# Mutational study of a minibinder against a DUF4397 domain

The target was a DUF4397 domain-containing protein from Terrisporobacter.

Target sequence: MFIRNDMDVSYVRVFNASPDAPPVDIYVNGGLAFKNLSFKEFSEYVQLPMGEYKMEVFPAGQKGSPTLTQNVQVPEKEVVTIAAVGNFEDIQLVSYIEGNADDLSVNESRVRIIHLSPDAPGVDMLIDGRLIFEDIGFMDATDYAQIPSGAYNVTINIADTNDTVLALKAELKSQKVYTIYIVGNPPNLSSIQSLDGSTFVRFL

Starting binder sequence: MYDFFDDDGPHGPIFRFYAALIEEAIRNGEDPTPLYEQMEESADFLDEFNRRVRREQRRLRGERDDDDDDDR

Computed backbone of the complex, before any changes:
């Protein structure tokens, strides 16, 4: 898809990665933009012009004082996932700019990992037993690795150990951009593979 | 057709932005029709964008991927 964009808009979604959060409502400059978002859920994308936005997080259906008020900068011409991260009493919003799929050849894909487990130590990511990313701490996002499309065995180890905390099969399709999120808290870690919407957007 | 006064859901933020531009154009004696057209195009694009993301995200969860995923 092409955006012939005379405006400096971005596409923004929210991901609730707060392991003990209730479902949340998120207001953007006083308007309800993301509704009833449970742990491990992604919102749909919204279009936001570049700028600074006041974001307010409430337990779903509640009014009064928000759990979090935070200003978030929205860039121009990007696709962004804003993660709600941390245990709920310490929740914060962190923006992760999605990598584009420009110049991605047929039979190639892009994948990164984002560590969003507040209580877990740093982790390593292995693909088919090969160390791809190492020492990824809480709130860290790796660069994207470009690898052939296909099915892979992914293991997540505690950093600098052979202690596996997650194992998953990842299907990486041709010309797609993915993020693998590590969420939850030990001993209840989970992985979520997301299709990054940047897959479908070309800014001109 | 979109209800440009309904600011719930994913179109709300961009519709509020265009509403401000349309008010400015009218105040300046300019024709706002191009802005309404841009707003409709942006909304159509966003709907198709979210539809494609939703389809691929369902495939990652192991749901059927041979369904016609039209939003009708």

All structures were modelled, and each mutation's effect on binding was computed rather than measured.

## The middle of helix 2

Round 1 combined R16L and L46H. The binder's Arg16, in helix 1, only grazed target Val28 and Gly31, while its Leu46, in helix 2, lay against target Tyr11, Tyr45, Val46 and Gln47. The variant was predicted to bind much more weakly. Leu16 found no lasting partner, His46 traded the leucine's packing for a hydrogen bond to the backbone of target Tyr45, and the binder shifted. A polar ring may suit this largely nonpolar pocket poorly, although neither mutation was tested alone.

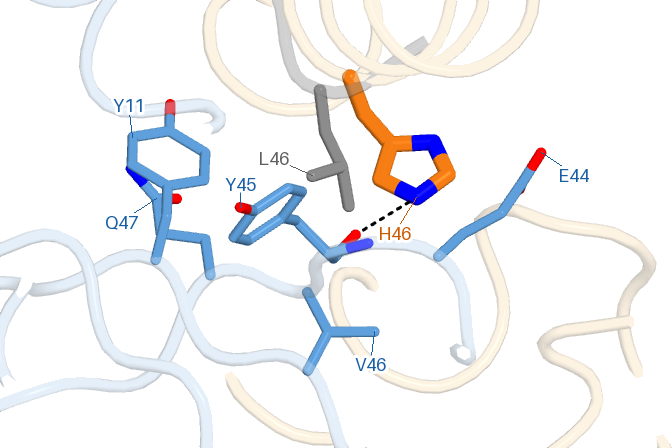
L46H beside target Tyr11, Tyr45, Val46 and Gln47, with the old side chain gray, the new one orange and target residues blue. Each close-up shows one of several predicted models, with close polar atoms joined by dashes; the description keeps to bonds found in a majority of the models.

Round 2 paired F49V with E56L in helix 2. Phe49 spanned target Tyr11, Tyr45, Gly197, Phe200 and Val201, and Glu56 rested on target Lys176 and Leu195. Predicted binding was again far weaker. Val49 reached only Val201, whereas Leu56 retained the glutamate's neighbours. Valine probably left the aromatic cluster underfilled, but losing the charge at 56 may also have mattered.

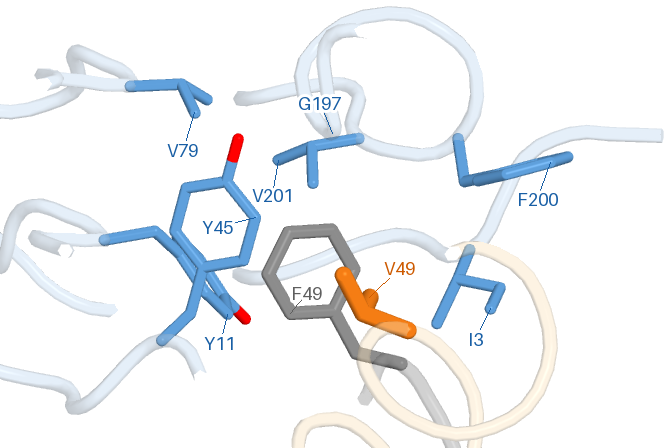
F49V among target Tyr11, Tyr45, Gly197, Phe200 and Val201.

## The N-terminal loop and helix 1

In round 3, P10V replaced a loop proline that brushed the target from Glu44 to Gln47. This design was predicted to bind more tightly and became the best design so far. Val10 settled against target Glu44; the binder's Ser42 gained a hydrogen bond to target Gln47, and its Arg52 reached target Ile3. Releasing proline's backbone constraint may have let the binder seat better.

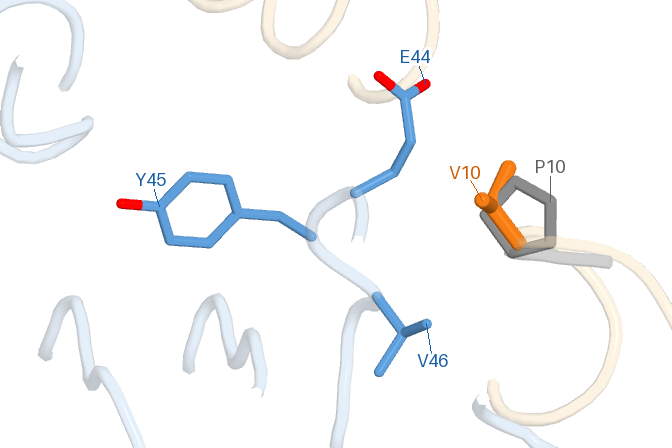
P10V next to target Glu44, Tyr45 and Val46.

Round 4, building on P10V, introduced F17Q and D66L. Phe17, in helix 1, leaned on target Pro49, while Asp66, in the C-terminal tail, had no stable contact. Predicted binding was about the same, so the pair was not kept. Gln17 still touched Pro49 and Leu66 stayed free, suggesting that this contact did not require an aromatic ring.

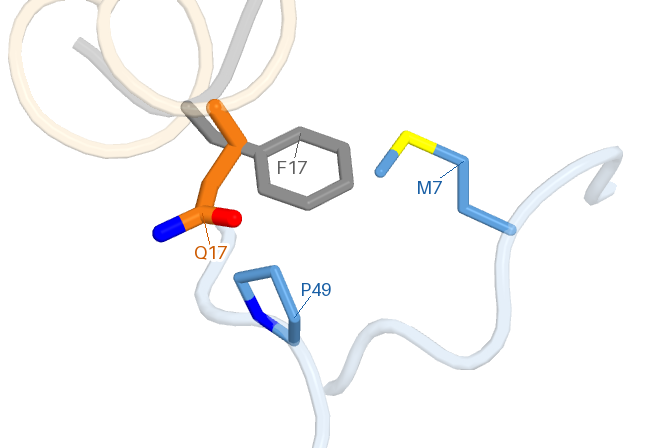
F17Q near target Met7 and Pro49.

## The faces of the two helices

E48G and E56I made up round 5. The binder's Glu48 touched target Ile3, and its Glu56 now formed a salt bridge with target Lys173 while lying against Lys176, Leu195 and Phe200. The model indicated weaker binding. Gly48 lost its contact, and Ile56 retained only Leu195. Either the missing charge or glycine's tendency to loosen a helix could have been responsible.

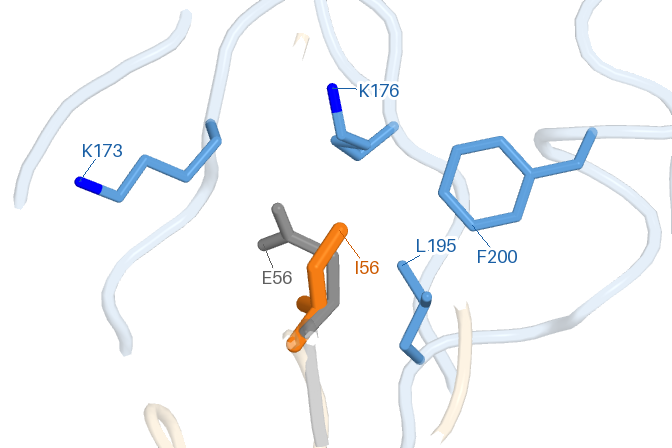
E56I with target Lys173, Lys176, Leu195 and Phe200.

Round 6 applied F17Q alone, replacing the ring that rested on target Pro49. The design was predicted to bind about as tightly as before and was not retained. Gln17 preserved the contact, again suggesting a tolerant position. The salt bridge from binder Glu56 to target Lys173 disappeared, so that particular pairing appeared dispensable.

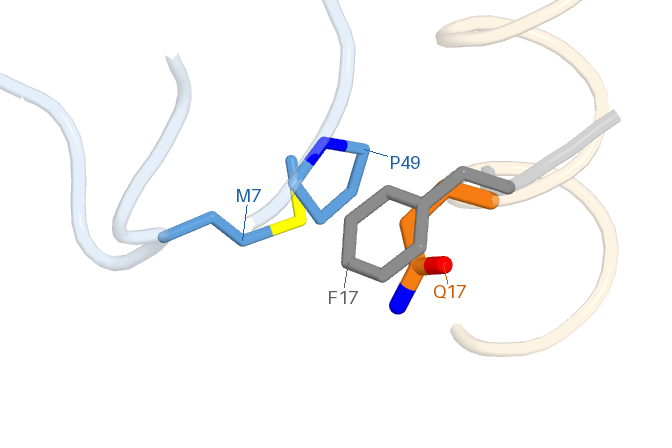
F17Q alongside target Met7 and Pro49.

Round 7 brought together S42G and V53T in helix 2. Ser42 touched target Met7 and hydrogen-bonded to target Gln47, and Val53 sat against target Tyr45, Leu195 and Phe200. Predicted binding was essentially unchanged, and neither mutation was carried forward. Gly42 maintained the backbone hydrogen bond, which needs no side chain. Thr53 lost Leu195 but held both aromatic partners, probably because threonine closely matches valine in shape.

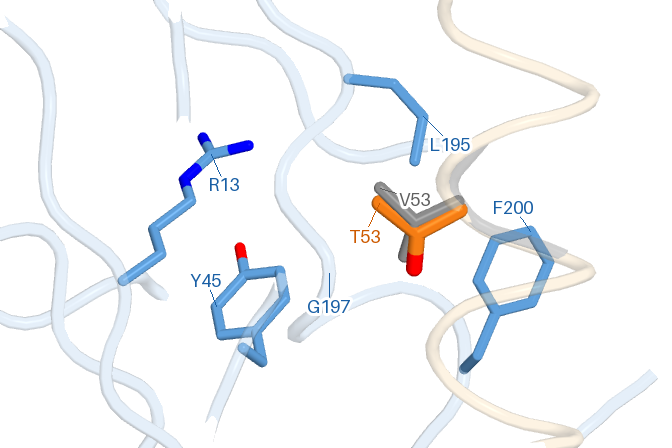
V53T among target Tyr45, Leu195 and Phe200.

In round 8, L46F and R52Y placed aromatic rings on helix 2. Leu46 occupied the pocket of target Tyr11, Tyr45, Val46 and Gln47, and Arg52 lay along target Ile3 and Phe200. The result was predicted to bind far more weakly. Phe46 had the same neighbours and Tyr52 kept only Phe200, while the binder's Ser42, Val53 and Glu56 each lost some of their hold. Bulky rings may have prevented the helix from seating closely, though their separate effects were unresolved.

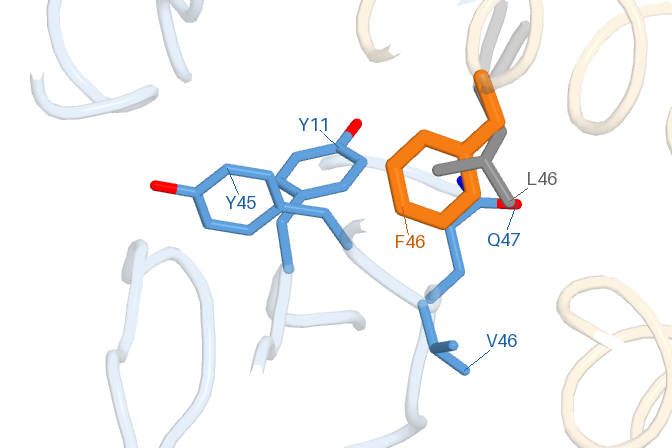
L46F against target Tyr11, Tyr45, Val46 and Gln47.

Round 9 tested Y18Q and N50H. The binder's Tyr18 touched target Met7; its Asn50 packed against target Glu44 and Tyr45 and hydrogen-bonded to the latter's backbone. Computed binding weakened sharply. Gln18 lost Met7, and His50 kept the hydrogen bond but no longer packed against Tyr45. The binder's Val10, Pro13 and Ser42 also gave up contacts, which apparently outweighed new hydrogen bonds to target Tyr178 and Ser194. Either mutation could have been the cause.

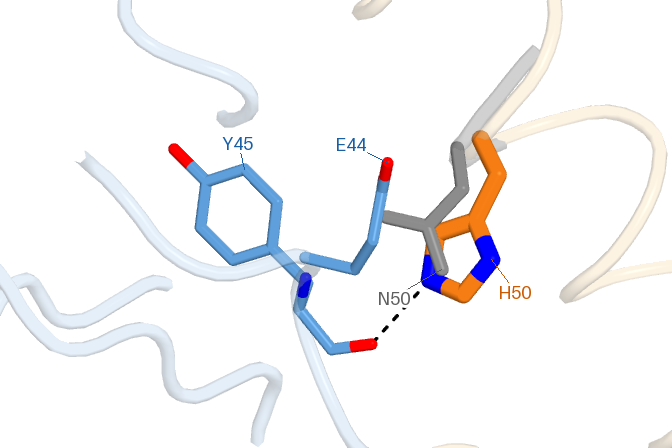
N50H beside target Glu44 and Tyr45.

## The later turns of helix 2 and the tail

D65P, in round 10, altered a tail aspartate with no persistent target contact. It made no appreciable difference to predicted binding and was set aside. Pro65 also remained clear of the target, which probably explained the tolerance.

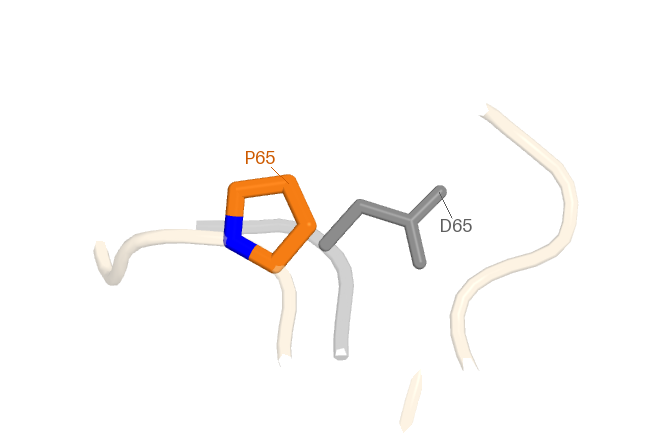
D65P, with no target residue close enough to be drawn.

Round 11 combined R52I and V53F. The binder's Arg52 contacted target Ile3 and Phe200, and its Val53 contacted target Tyr45, Leu195 and Phe200. This variant was predicted to bind more weakly. Ile52 exchanged Ile3 for target Met1, and Phe53 added target Gly197, but the binder's Leu46 and Asn50 both stopped packing against Tyr45. The larger ring may have crowded its neighbours off that tyrosine, although R52I could have contributed.

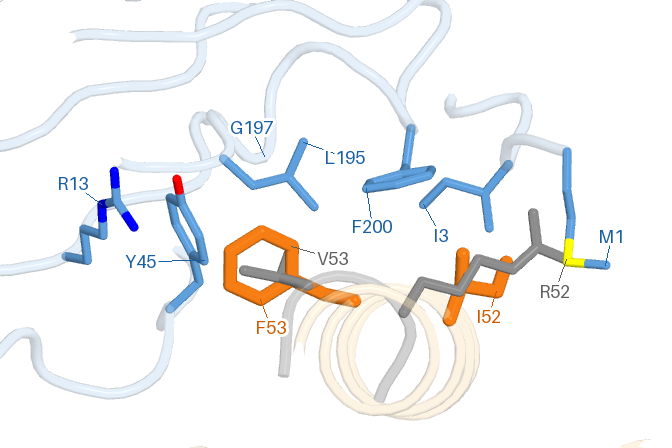
V53F and R52I near target Met1, Ile3, Tyr45, Leu195, Gly197 and Phe200.

Round 12 joined V53L to R54V. Val53 fitted among target Tyr45, Leu195 and Phe200, and Arg54 made a salt bridge with target Glu44. Much weaker binding was predicted. Leu53 kept the same partners, but Val54 had none, and the binder's Glu56 lost both target lysines. The broken bridge to Glu44 was a plausible cause, as was leucine's extra bulk.

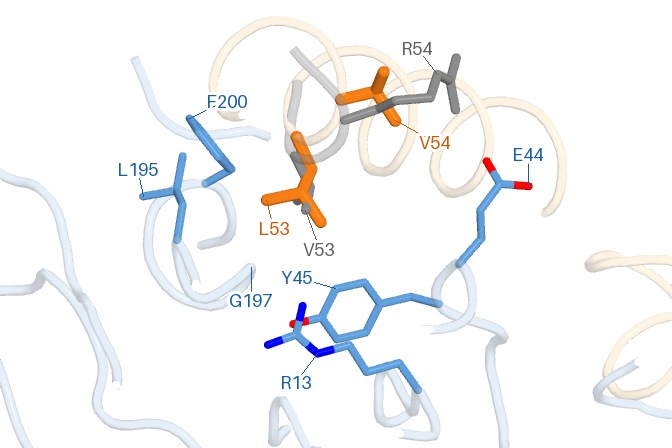
V53L and R54V with target Glu44, Tyr45, Leu195 and Phe200.

In round 13 the mutations were D7E and L60V. Asp7, in the N-terminal loop, skimmed target Leu32, and Leu60, late in helix 2, covered target Tyr178, Gln193, Ser194 and Leu195. The design was expected to bind about equally well and was not adopted. Glu7 made no lasting contact, and Val60 retained only Tyr178 and Gln193, suggesting that full coverage at this edge was unnecessary.

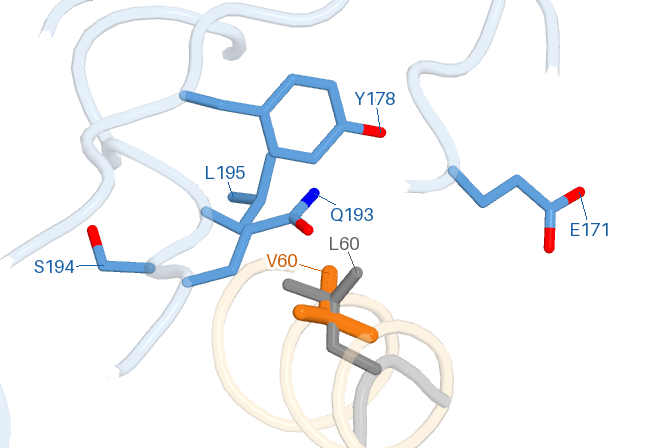
L60V near target Tyr178, Gln193, Ser194 and Leu195.

## The site beside target Lys173 and Lys176

Round 14 made the single mutation E56K, reversing the charge of the glutamate that bridged to target Lys173 and lay against Lys176, Leu195 and Phe200. The binder was predicted to bind far more weakly. No reliable bound arrangement emerged, so new contacts could not be assigned, but repulsion from the target's lysines was a likely reason.

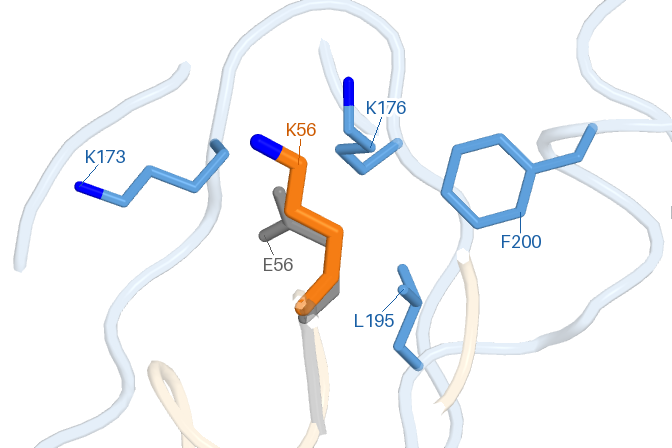
E56K with target Lys173, Lys176, Leu195 and Phe200.

Round 15 replaced the same bridging glutamate with arginine, E56R. Predicted binding again fell steeply. Arg56 still touched target Leu195 and Phe200, but placed its positive charge close to target Lys176. Every replacement at 56 had appeared in a design with weaker predicted binding, consistent with a preference for negative charge here even without a fixed salt bridge.

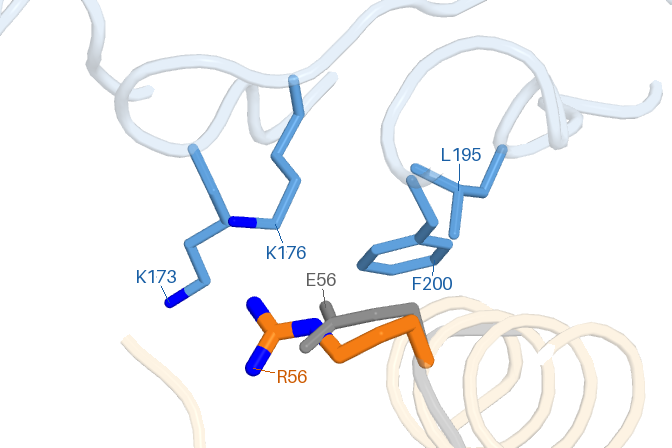
E56R facing target Lys173, Lys176, Leu195 and Phe200.

## Helix 1 and the terminal loops

Round 16 paired F17Y with R64D. The binder's Phe17 rested on target Pro49, and its tail residue Arg64 had no regular partner. Predicted binding stayed level, and the pair was dropped. Tyr17 maintained the contact and Asp64 made none, so the added hydroxyl and reversed charge apparently mattered little.

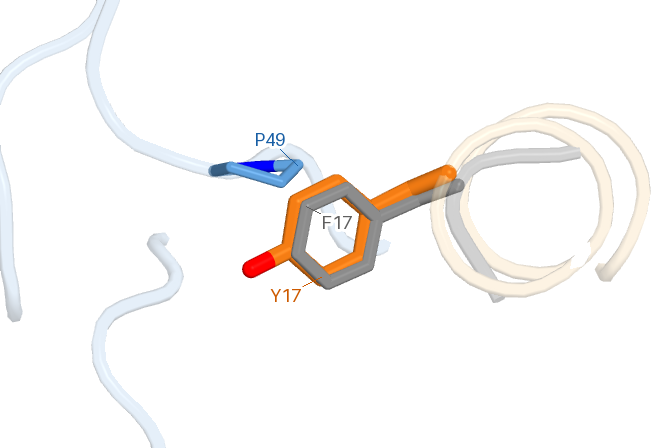
F17Y beside target Pro49.

In round 17, D3M changed an N-terminal aspartate that had no consistent contact with the target. The variant was predicted to bind much as before and was not kept. The binder's Met3 was equally unengaged, presumably leaving its hydrophobic side chain nothing to bury against.

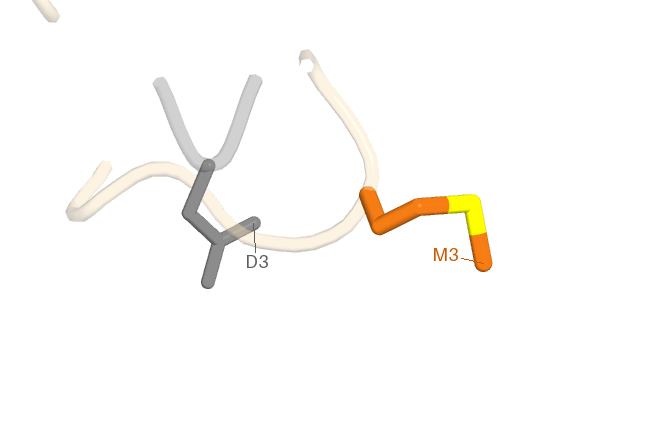
D3M, with the old binder laid onto the new pose and no target residue near enough to draw.

Round 18 combined D7T and F17Q. The binder's Asp7 lightly touched target Leu32, and its Phe17 lay on target Pro49. This design was predicted to bind more tightly and became the best design so far. Thr7 had no stable contact, while Gln17 touched target Met7 as well as Pro49. The binder's Val10, Ile14 and Ser42 lost interactions, so the contacts did not readily explain the gain. Since F17Q alone had been neutral, D7T or the combination probably mattered, but D7T was never tested separately.

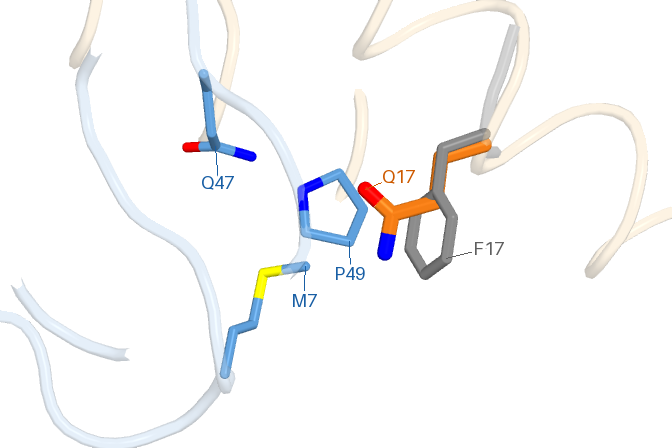
F17Q among target Met7, Gln47 and Pro49.

## The complete interface

The best design overall came from round 18 and carried D7T, P10V and F17Q. It was predicted to bind far more tightly than the starting design, with a confidently modelled interface.

Final binder sequence: MYDFFDTDGVHGPIFRQYAALIEEAIRNGEDPTPLYEQMEESADFLDEFNRRVRREQRRLRGERDDDDDDDR

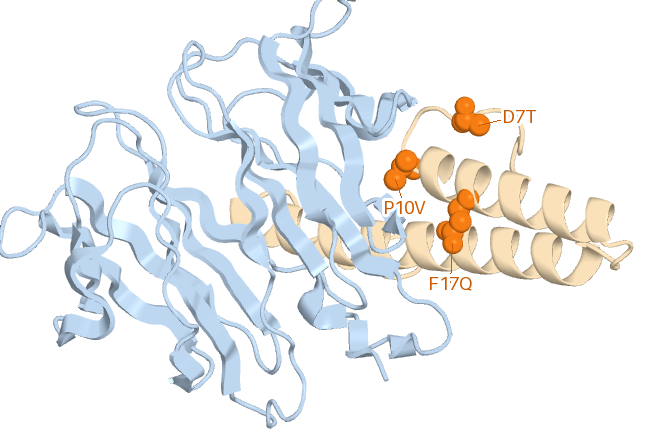
The final complex, with the target pale blue, the binder pale orange and side chains that differ from the start as orange spheres.

The predictions favored keeping the hydrophobic face of helix 2, with the caveat that the evidence came from paired mutations. This meant leucine at binder position 46, a large aromatic at 49 and a compact branched residue at 53, together covering target Tyr11, Tyr45, Leu195 and Phe200. Around this core, they favored binder Asn50 on target Tyr45, Arg54 opposite target Glu44, Glu56 near the target's lysines, and Tyr18 on target Met7.

In the N-terminal loop, where binder Asp8 and Gly9 hydrogen-bonded to the backbone of target Leu32 in the final model, the predictions favored valine at 10 and threonine at 7 together with glutamine at 17. Binder positions 17, 42 and 60 and both termini tolerated the replacements tried. The clearest thing to avoid was positive charge at 56. The predictions also argued, less directly, against histidine or phenylalanine at 46, a small residue at 49, extra bulk at 53 and removal of the arginine at 54.